Replacements in a minibinder against a DUF262 domain-containing protein

Target, a DUF262 domain-containing protein from Photobacterium: MAVPQAILPSTVNNSSIECLVRVKKDETIIDYPWAKRMLANMPIPVWQRDLCWDLEDKIALIESIFMGFLIGGYMQNSWKMNSKNFYVKYSDIILDGQQRIDAIDGFYNNKFSLDGTYFKDLSAMDRNRFLQHPFPKSLVSSFDEDVLRETYNRLNFTGKRHSESQRA

Starting minibinder: SKRALRRLKRHLKEVQLELKSNGRHAAQFGPTQQVRDIEGELLAIEARVLAQTPRVREEDEEDRANGRDPDND

A model of the two together, with the target as the first chain:
């Protein structure tokens, strides 16, 4: 065939940090027993790598947000329930953006500061600047492990890493 | 079920916040088709939540065939 067949329905929603951090999610690891762990109350499957950003990396992201730089978004899989109203395996998994989600969620929850200033210390105006910052959500829909792992790999390992000498 | 209703209410909150965020975007950059789609979704979810309250749920057993399928949102 001249081009591959489509295998992954997808869309991108305009969204903001507020849409990520201010939705109460009561789900826990009990609702997703197949997950390795939870990140911002969303499940991470066993085949994804661990978080690797240090504090400096997280601070740099939060600074970029306040400066108004776009930071990209994240990708999450859809969800469905079986006939017994349990989540089907791989419902709600994060497929891309783990590090950014962790940093954003951490700052929102006062886990670290920018030079001594925590989210709780911000003025109402600066809190709104953070919460209203663009953070688009990509939504995909698949319950086929091979498709989901391929999606993860293509998003996280397709591009070449750049050495320090290649920075602009 | 209790889990299904909890998830529907969570989804309602998600859609409400997305509409708020897209409304701010529309005020700055002009409206998008996404805003109209979100408004329609909000109305549909609100109706489903009301239909699935315990009292209304007992009266709406016929609606289970058209049930909540989150992948259709």
């Amino acid at each position: 065939m001249a081009v591959p067949q489509a295998i992954l329905p997808s869309t991108v929603n305009n969204s903001s940090i507020e849409c990520l951090v201010r939705v109460k999610k009561d789900e826990t690891i009990i609702d997703y027993p197949w997950a390795k762990r939870m990140l911002a109350n969303m499940p991470i499957p066993v085949w994804q790598r661990d978080l690797c950003w240090d504090l400096e990396d997280k601070i740099a992201l939060i600074e970029s947000i306040f400066m108004g730089f776009l930071i990209g978004g994240y990708m999450q899989n859809s969800w469905k329930m079986n006939s017994k109203n349990f989540y089907v395996k791989y419902s709600d998994i994060i497929l891309d953006g783990q590090q950014r989600i962790d940093a954003i969620d951490g700052f929102y929850n006062n886990k670290f500061s920018l030079d001594g200033t925590y989210f709780k210390d911000l003025s109402a105006m600066d809190r709104n600047r953070f919460l209203q910052h663009p953070f688009p959500k990509s939504l995909v829909s698949s319950f086929d492990e091979d498709v989901l792992r391929e999606t993860y790999n293509r998003l996280n390992f397709t591009g070449k890493r750049h050495s320090e000498s290649q920075r602009a | 079920s209790k889990r299904a209703l909890r998830r529907l209410k969570r989804h309602l909150k998600e859609v409400q916040l997305e509409l708020k965020s897209n409304g701010r975007h529309a005020a700055q950059f002009g409206p998008t088709q996404q805003v109209r789609d979100i408004e329609g979704e909000l109305l549909a979810i609100e109706a489903r939540v009301l239909a699935q309250t315990p009292r209304v749920r007992e009266e709406d057993e016929e609606d289970r065939a058209n049930g909540r399928d989150p992948d259709n949102d």

The structures were predicted and the binding changes came from a computational assessment of their interfaces, so neither was measured.

1. R10F/L17F was evaluated, and the result was predicted to be a looser binder than the starting design, which remained the incumbent. Binder R10 had formed a salt bridge with target E27 and rested against K25, while binder L17 lay on target E18, C19 and R22. The variant could not be placed reliably. Both replacements were in helix 1, and either the lost charge at 10 or the bulkier ring at 17 could have been responsible.

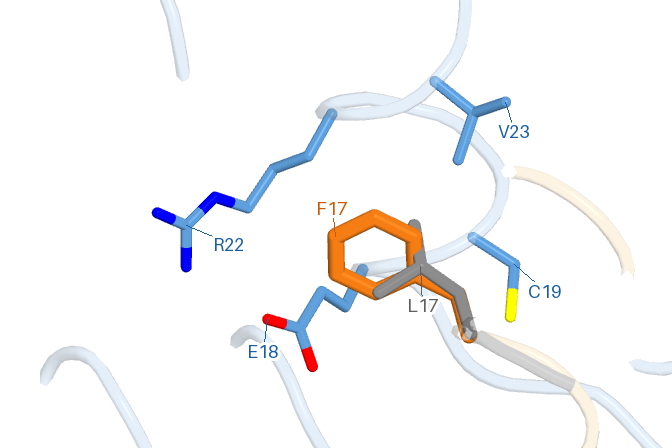
L17F beside target E18, C19, R22 and V23, with the old side chain in gray, the new one in orange and target residues in blue. In every panel, a dashed line is a polar contact in that particular model; the text goes by what most predictions agree on, which may be fewer bonds.

2. When E14L/E18F was made, predicted recognition of the target deteriorated sharply. In helix 1, binder E14 had leaned on target V23, and binder E18 had only grazed target N13, S15 and C19. The model found no dependable arrangement for the new complex. Exchanging two acids for hydrophobic groups may have suited this partly polar surface poorly, although the sparse original contacts did not explain so large a loss.

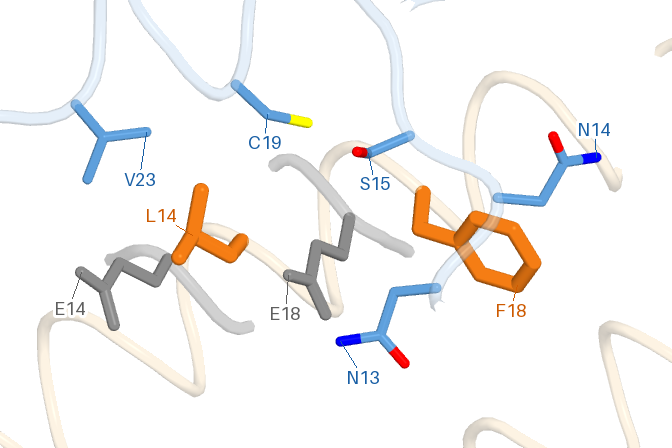
E14L and E18F with target N13, N14, S15, C19 and V23.

3. Owing to E18D/P31V, the modelled complex weakened. Binder E18 had been a marginal contact, and P31, in the loop between the helices, had no consistent partner on the target. The variant's position was too uncertain to yield new contacts. Proline restricts the backbone, so its removal may have loosened the turn, but that could not be separated from the effect of shortening the acid.

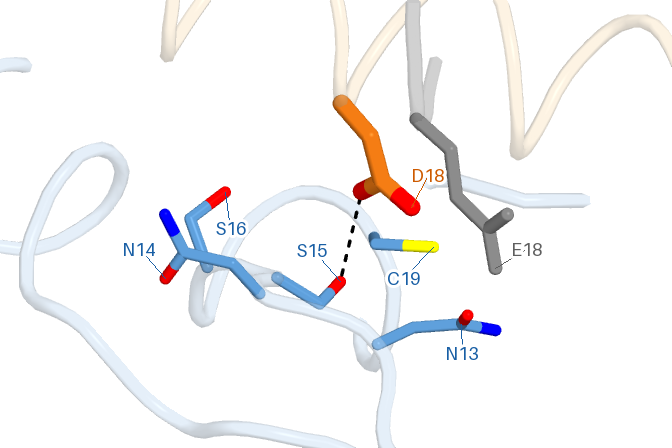
E18D near target N13, N14, S15, S16 and C19.

4. Following R10H/Q34G, the target was expected to be bound less well than by the incumbent. Binder R10 had paired with target E27, and Q34 in binder helix 2 had touched target N13 and hydrogen-bonded to the side chain and backbone of N14. No trustworthy binding geometry emerged. Histidine is shorter than arginine and mostly neutral, while glycine has no side chain and tends to destabilize helices, so either replacement could have hurt.

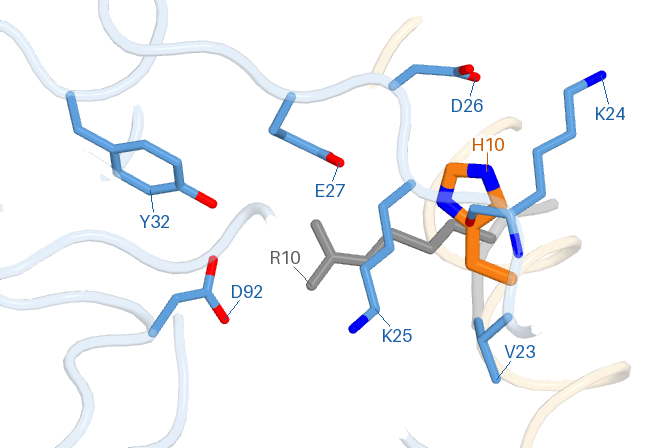
R10H among target V23, K25, D26, E27, Y32 and D92.

5. Carrying R7H/N22W, the binder formed a far weaker predicted interaction than the incumbent did. R7, in binder helix 1, had lain across target W79, M81 and Y87, with a hydrogen bond to Y87 and a salt bridge to D92. Binder N22 had hydrogen-bonded to the backbone of target N14. Where the variant sat was unclear. Histidine probably lacked the reach and charge of arginine, and tryptophan may have been too large for a small polar site.

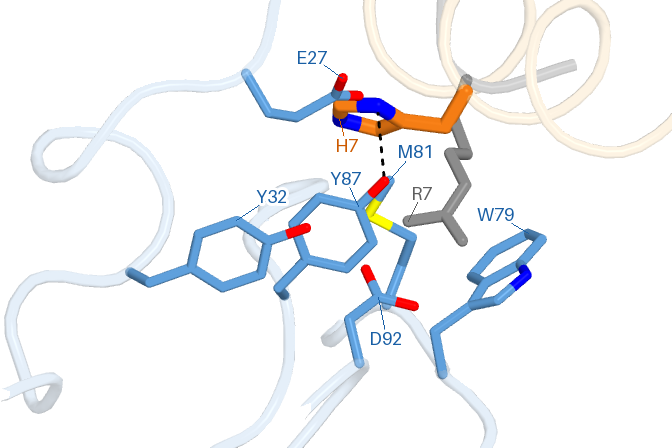
R7H with target W79, M81, Y87 and D92.

6. E18D/I45E was evaluated, and the result was a much tighter predicted binder than the incumbent. Binder D18 hydrogen-bonded to target S15, which the longer glutamate had only brushed. In helix 2, binder E45 hydrogen-bonded to target W79, where isoleucine had made no lasting contact. Binder R10 also gained contact with target V23 and a salt bridge to D92, and binder N22 moved its bond from the backbone of target N14 to the side chain. Binder Q34 lost a bond to that asparagine, and binder K20 stopped packing against target E18. Both new acids appeared well placed to accept hydrogen bonds, but design 3 showed that E18D did not guarantee a gain. Both replacements were carried forward.

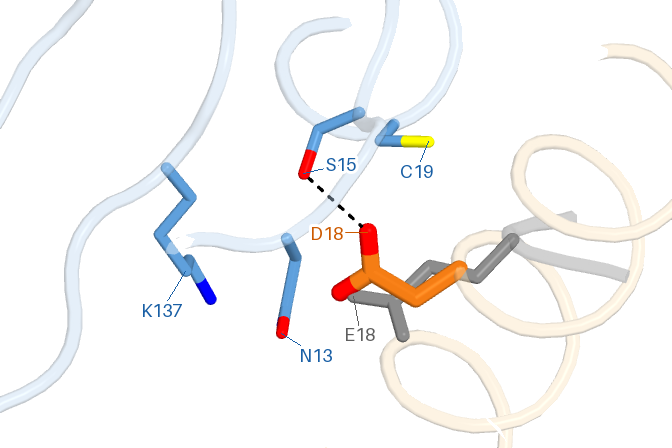
E18D beside target N13, S15, C19 and K137.

7. When E14F/D18Q was made, computed recognition of the target deteriorated greatly. Binder F14 kept the old contact with target V23 and added S15, C19 and K137. At binder position 18, the bond to target S15 gave way to one with the N14 backbone. The binder shifted: its R3 gained contacts around target M81, N85 and Y87, its R7 lost target D31 and N85, and its L8 left target W79. The larger side chains may have won local contacts at the cost of displacing helix 1.

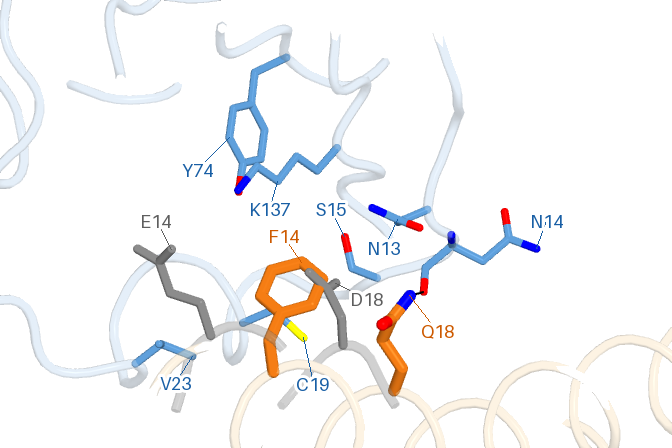
E14F and D18Q with target N13, N14, S15, C19, V23 and K137.

8. Owing to L17E/R24F, the complex was predicted to weaken severely. Binder L17 had covered target E18, C19 and R22, and R24, late in binder helix 1, had formed a salt bridge with target E18 and rested on Q132. The variant had no reliable placement. Adding an acid near target E18 while removing one of its positive partners plausibly caused repulsion, on top of the loss of leucine's hydrophobic surface.

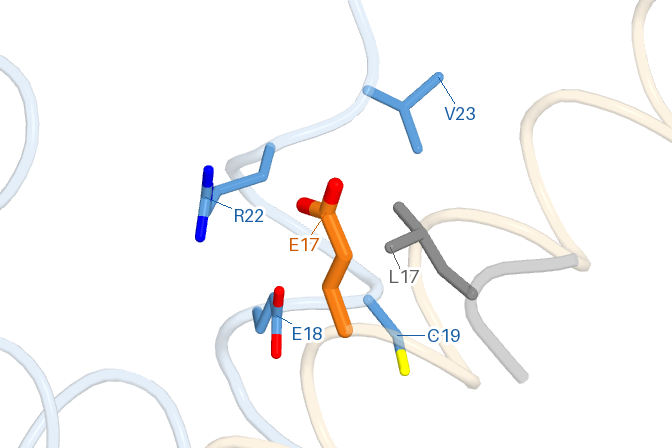
L17E, overlaid on the incumbent's pose, with target E18, C19, R22 and V23.

9. Following I38V/E41R, the target was predicted to be bound better than by the incumbent. In helix 2, binder V38 touched target N13 as isoleucine had. Binder R41 kept glutamate's contact with target T11 and added a hydrogen bond to the V12 backbone. Binder D18 gained a bond to target N13, and binder Q34 recovered its bond to target N14. Arginine can donate to a strand's backbone carbonyl, which a carboxylate cannot, and the smaller valine may have let its neighbours settle closer. Neither was tested alone, and both passed into the new incumbent.

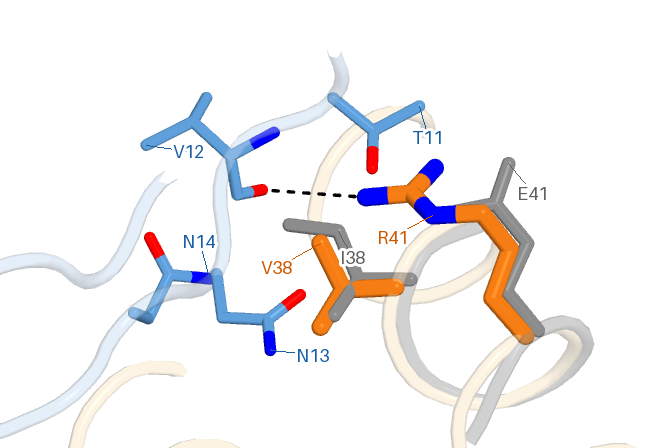
I38V and E41R along target T11, V12, N13 and N14.

10. Carrying R24N/D73Y, the binder made a much weaker modelled interaction than the incumbent did. Binder R24 had by now been hydrogen-bonded to target S16 while still lying on Q132, and the binder's C-terminal D73 had touched target F86. The model could not position the variant with confidence. Asparagine may have been too short to span S16 and Q132, and nothing showed whether tyrosine could stack on F86.

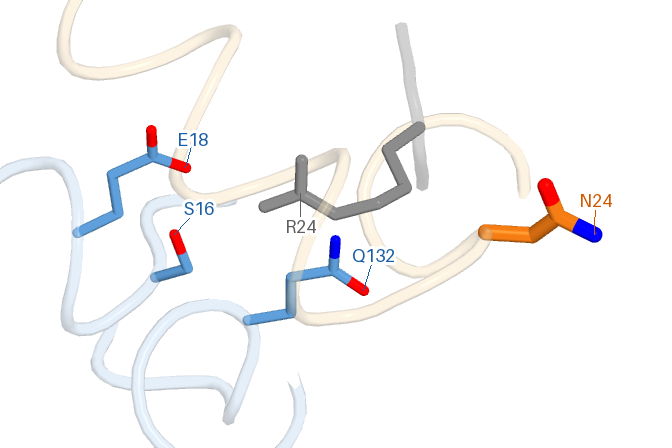
R24N, overlaid on the incumbent's pose, with target S16, E18 and Q132.

11. R6K/R24V was evaluated, and the result was computed to be a far looser binder than the incumbent. R6, in binder helix 1, had only skimmed target D26 and E27, whereas binder R24 had engaged target S16 and Q132. New contacts could not be assigned. Since lysine preserved the charge at a peripheral site, the short, nonpolar valine seemed the likelier cause, though it was not isolated.

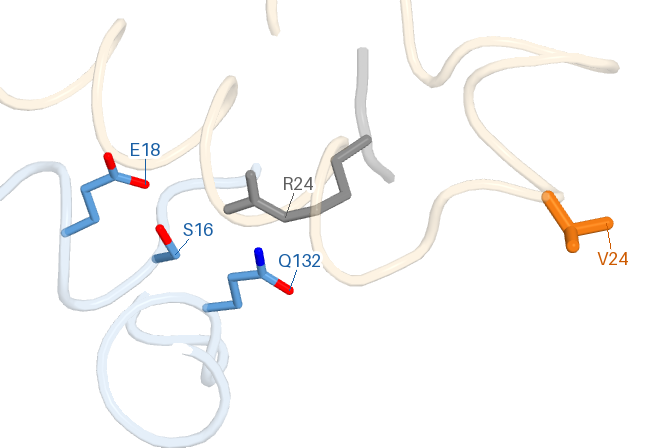
R24V, superposed on the incumbent's pose, near target S16, E18 and Q132.

12. When H11K/V38I was made, predicted recognition of the target fell steeply. H11, in binder helix 1, had both packed against and hydrogen-bonded to target W79 and Y87. Lysine kept the packing but traded those bonds for a salt bridge to target D92. Binder residue 38 moved from target N13 to W79 as the whole binder shifted. Binder L8 lost target W79, binder R10 its bond to target Y87, and binder E14 its contact with target V23, while new contacts formed with target T28, N85 and F86. The displacement probably explained the loss, but its origin was unclear, since earlier incumbents had accommodated I38.

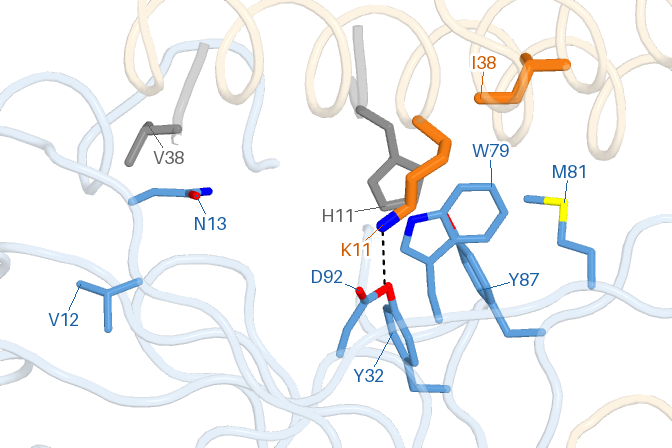
H11K and V38I with target N13, Y32, W79, Y87 and D92.

13. With H11K/S21A, the predicted complex stayed about as strong as before, and the incumbent was retained. Binder K11 again exchanged histidine's hydrogen bonds for a salt bridge to target D92. In helix 1, binder A21 still touched target S15 but lacked serine's bonds to the backbone of N14 and S16. Binder R10 gained a salt bridge to target D26, and binder R41 gained bonds to target T11 and N13, so gains and losses may have cancelled. H11K was tolerated here, suggesting that the loss in design 12 involved V38I or the combination.

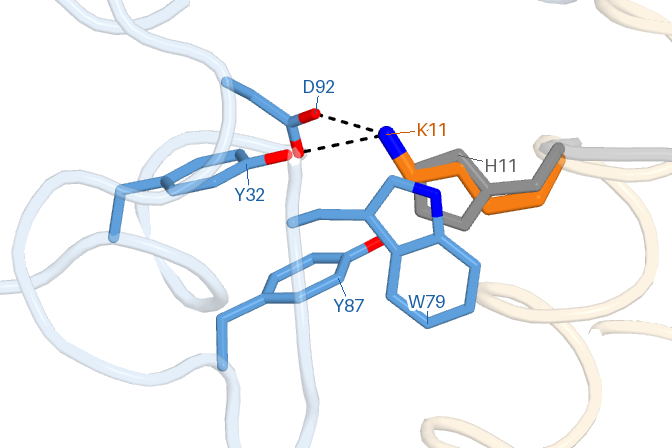
H11K among target Y32, W79, Y87 and D92.

14. Following R24K/E45S, the target was expected to be bound far worse than by the incumbent. Binder R24 had hydrogen-bonded to target S16, and binder E45 to target W79. No convincing complex was obtained. Lysine kept the charge without arginine's flat, branched donor group, and serine was probably too short to reach W79, so two separate attachment points may have suffered at once.

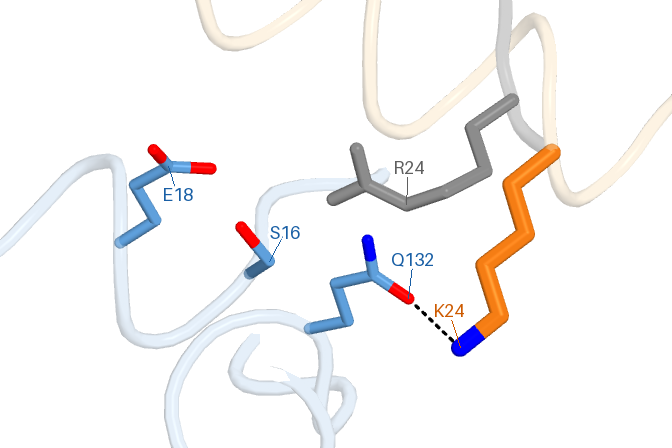
R24K beside target S16, E18 and Q132.

15. Carrying R10M/K20M, the binder had a far weaker computed interaction than the incumbent. Binder R10 had lain on target V23, formed salt bridges with E27 and D92, and hydrogen-bonded to Y32 and Y87. Further along helix 1, binder K20 had paired with target E18. The variant's orientation remained unresolved. Methionine offers a long side chain with no charge or hydrogen-bond donor, which probably left these target acids without partners.

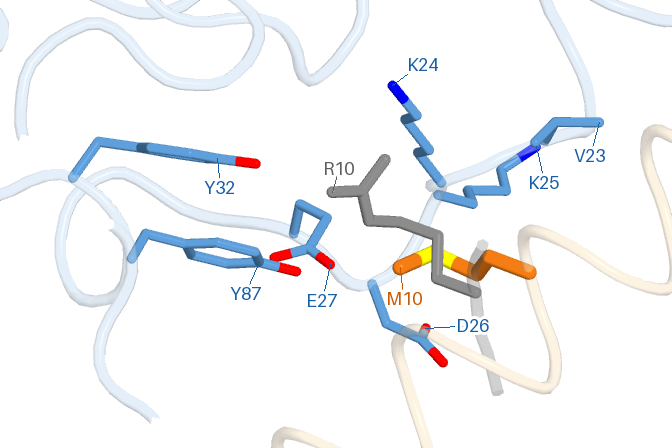
R10M with target V23, D26, E27, Y32 and Y87.

16. R6Y/V38L was evaluated, and the result was a much looser predicted binder than the incumbent. Binder R6 had sat at the fringe of target D26 and E27, and binder V38 against target N13. The variant found no well-defined seat on the target. Losing a positive charge near an acidic loop or crowding N13 could have contributed, but such light contacts did not account for the size of the loss.

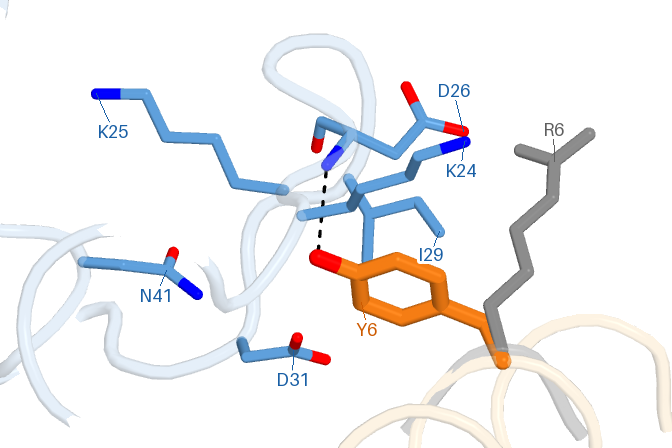
R6Y near target K24, K25, D26, I29, D31 and N41.

The best overall was design 9, which carried E18D/I38V/E41R/I45E. Its interface was modelled with confidence, and it was predicted to bind far better than the starting design.

Final sequence: SKRALRRLKRHLKEVQLDLKSNGRHAAQFGPTQQVRDVEGRLLAEEARVLAQTPRVREEDEEDRANGRDPDND

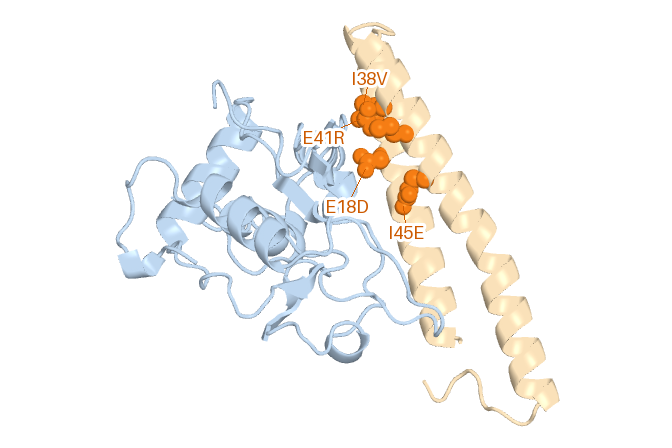
The whole final complex, with the target in pale blue, the binder in pale orange and the E18D/I38V/E41R/I45E side chains as orange spheres.

The predictions favored long, basic side chains along binder helix 1, facing the target's acids: R3 and R7 at target D31, R10 at target E27 and D92, and K20 at target E18. Binder R24 spanned target S16 and Q132. Leucines supplied packing, with binder L8 on target W79 and M81 and binder L17 around target C19. Compact polar residues at binder 18, 21 and 22, together with Q34, hydrogen-bonded to the target stretch from N13 to S16, although alanine at 21 was tolerated alongside lysine at 11. On helix 2, the favored set was a small valine at 38 against target N13, an arginine at 41 reaching the target V12 backbone, and a glutamate at 45 bonding to target W79.

The predictions disfavored every design that replaced binder R7, R10, L17 or R24, put a hydrophobic residue at 14, or enlarged V38. Extra local contacts did not help when the binder shifted out of position. Because replacements always came in pairs, these preferences were firmer for the combinations than for any single residue.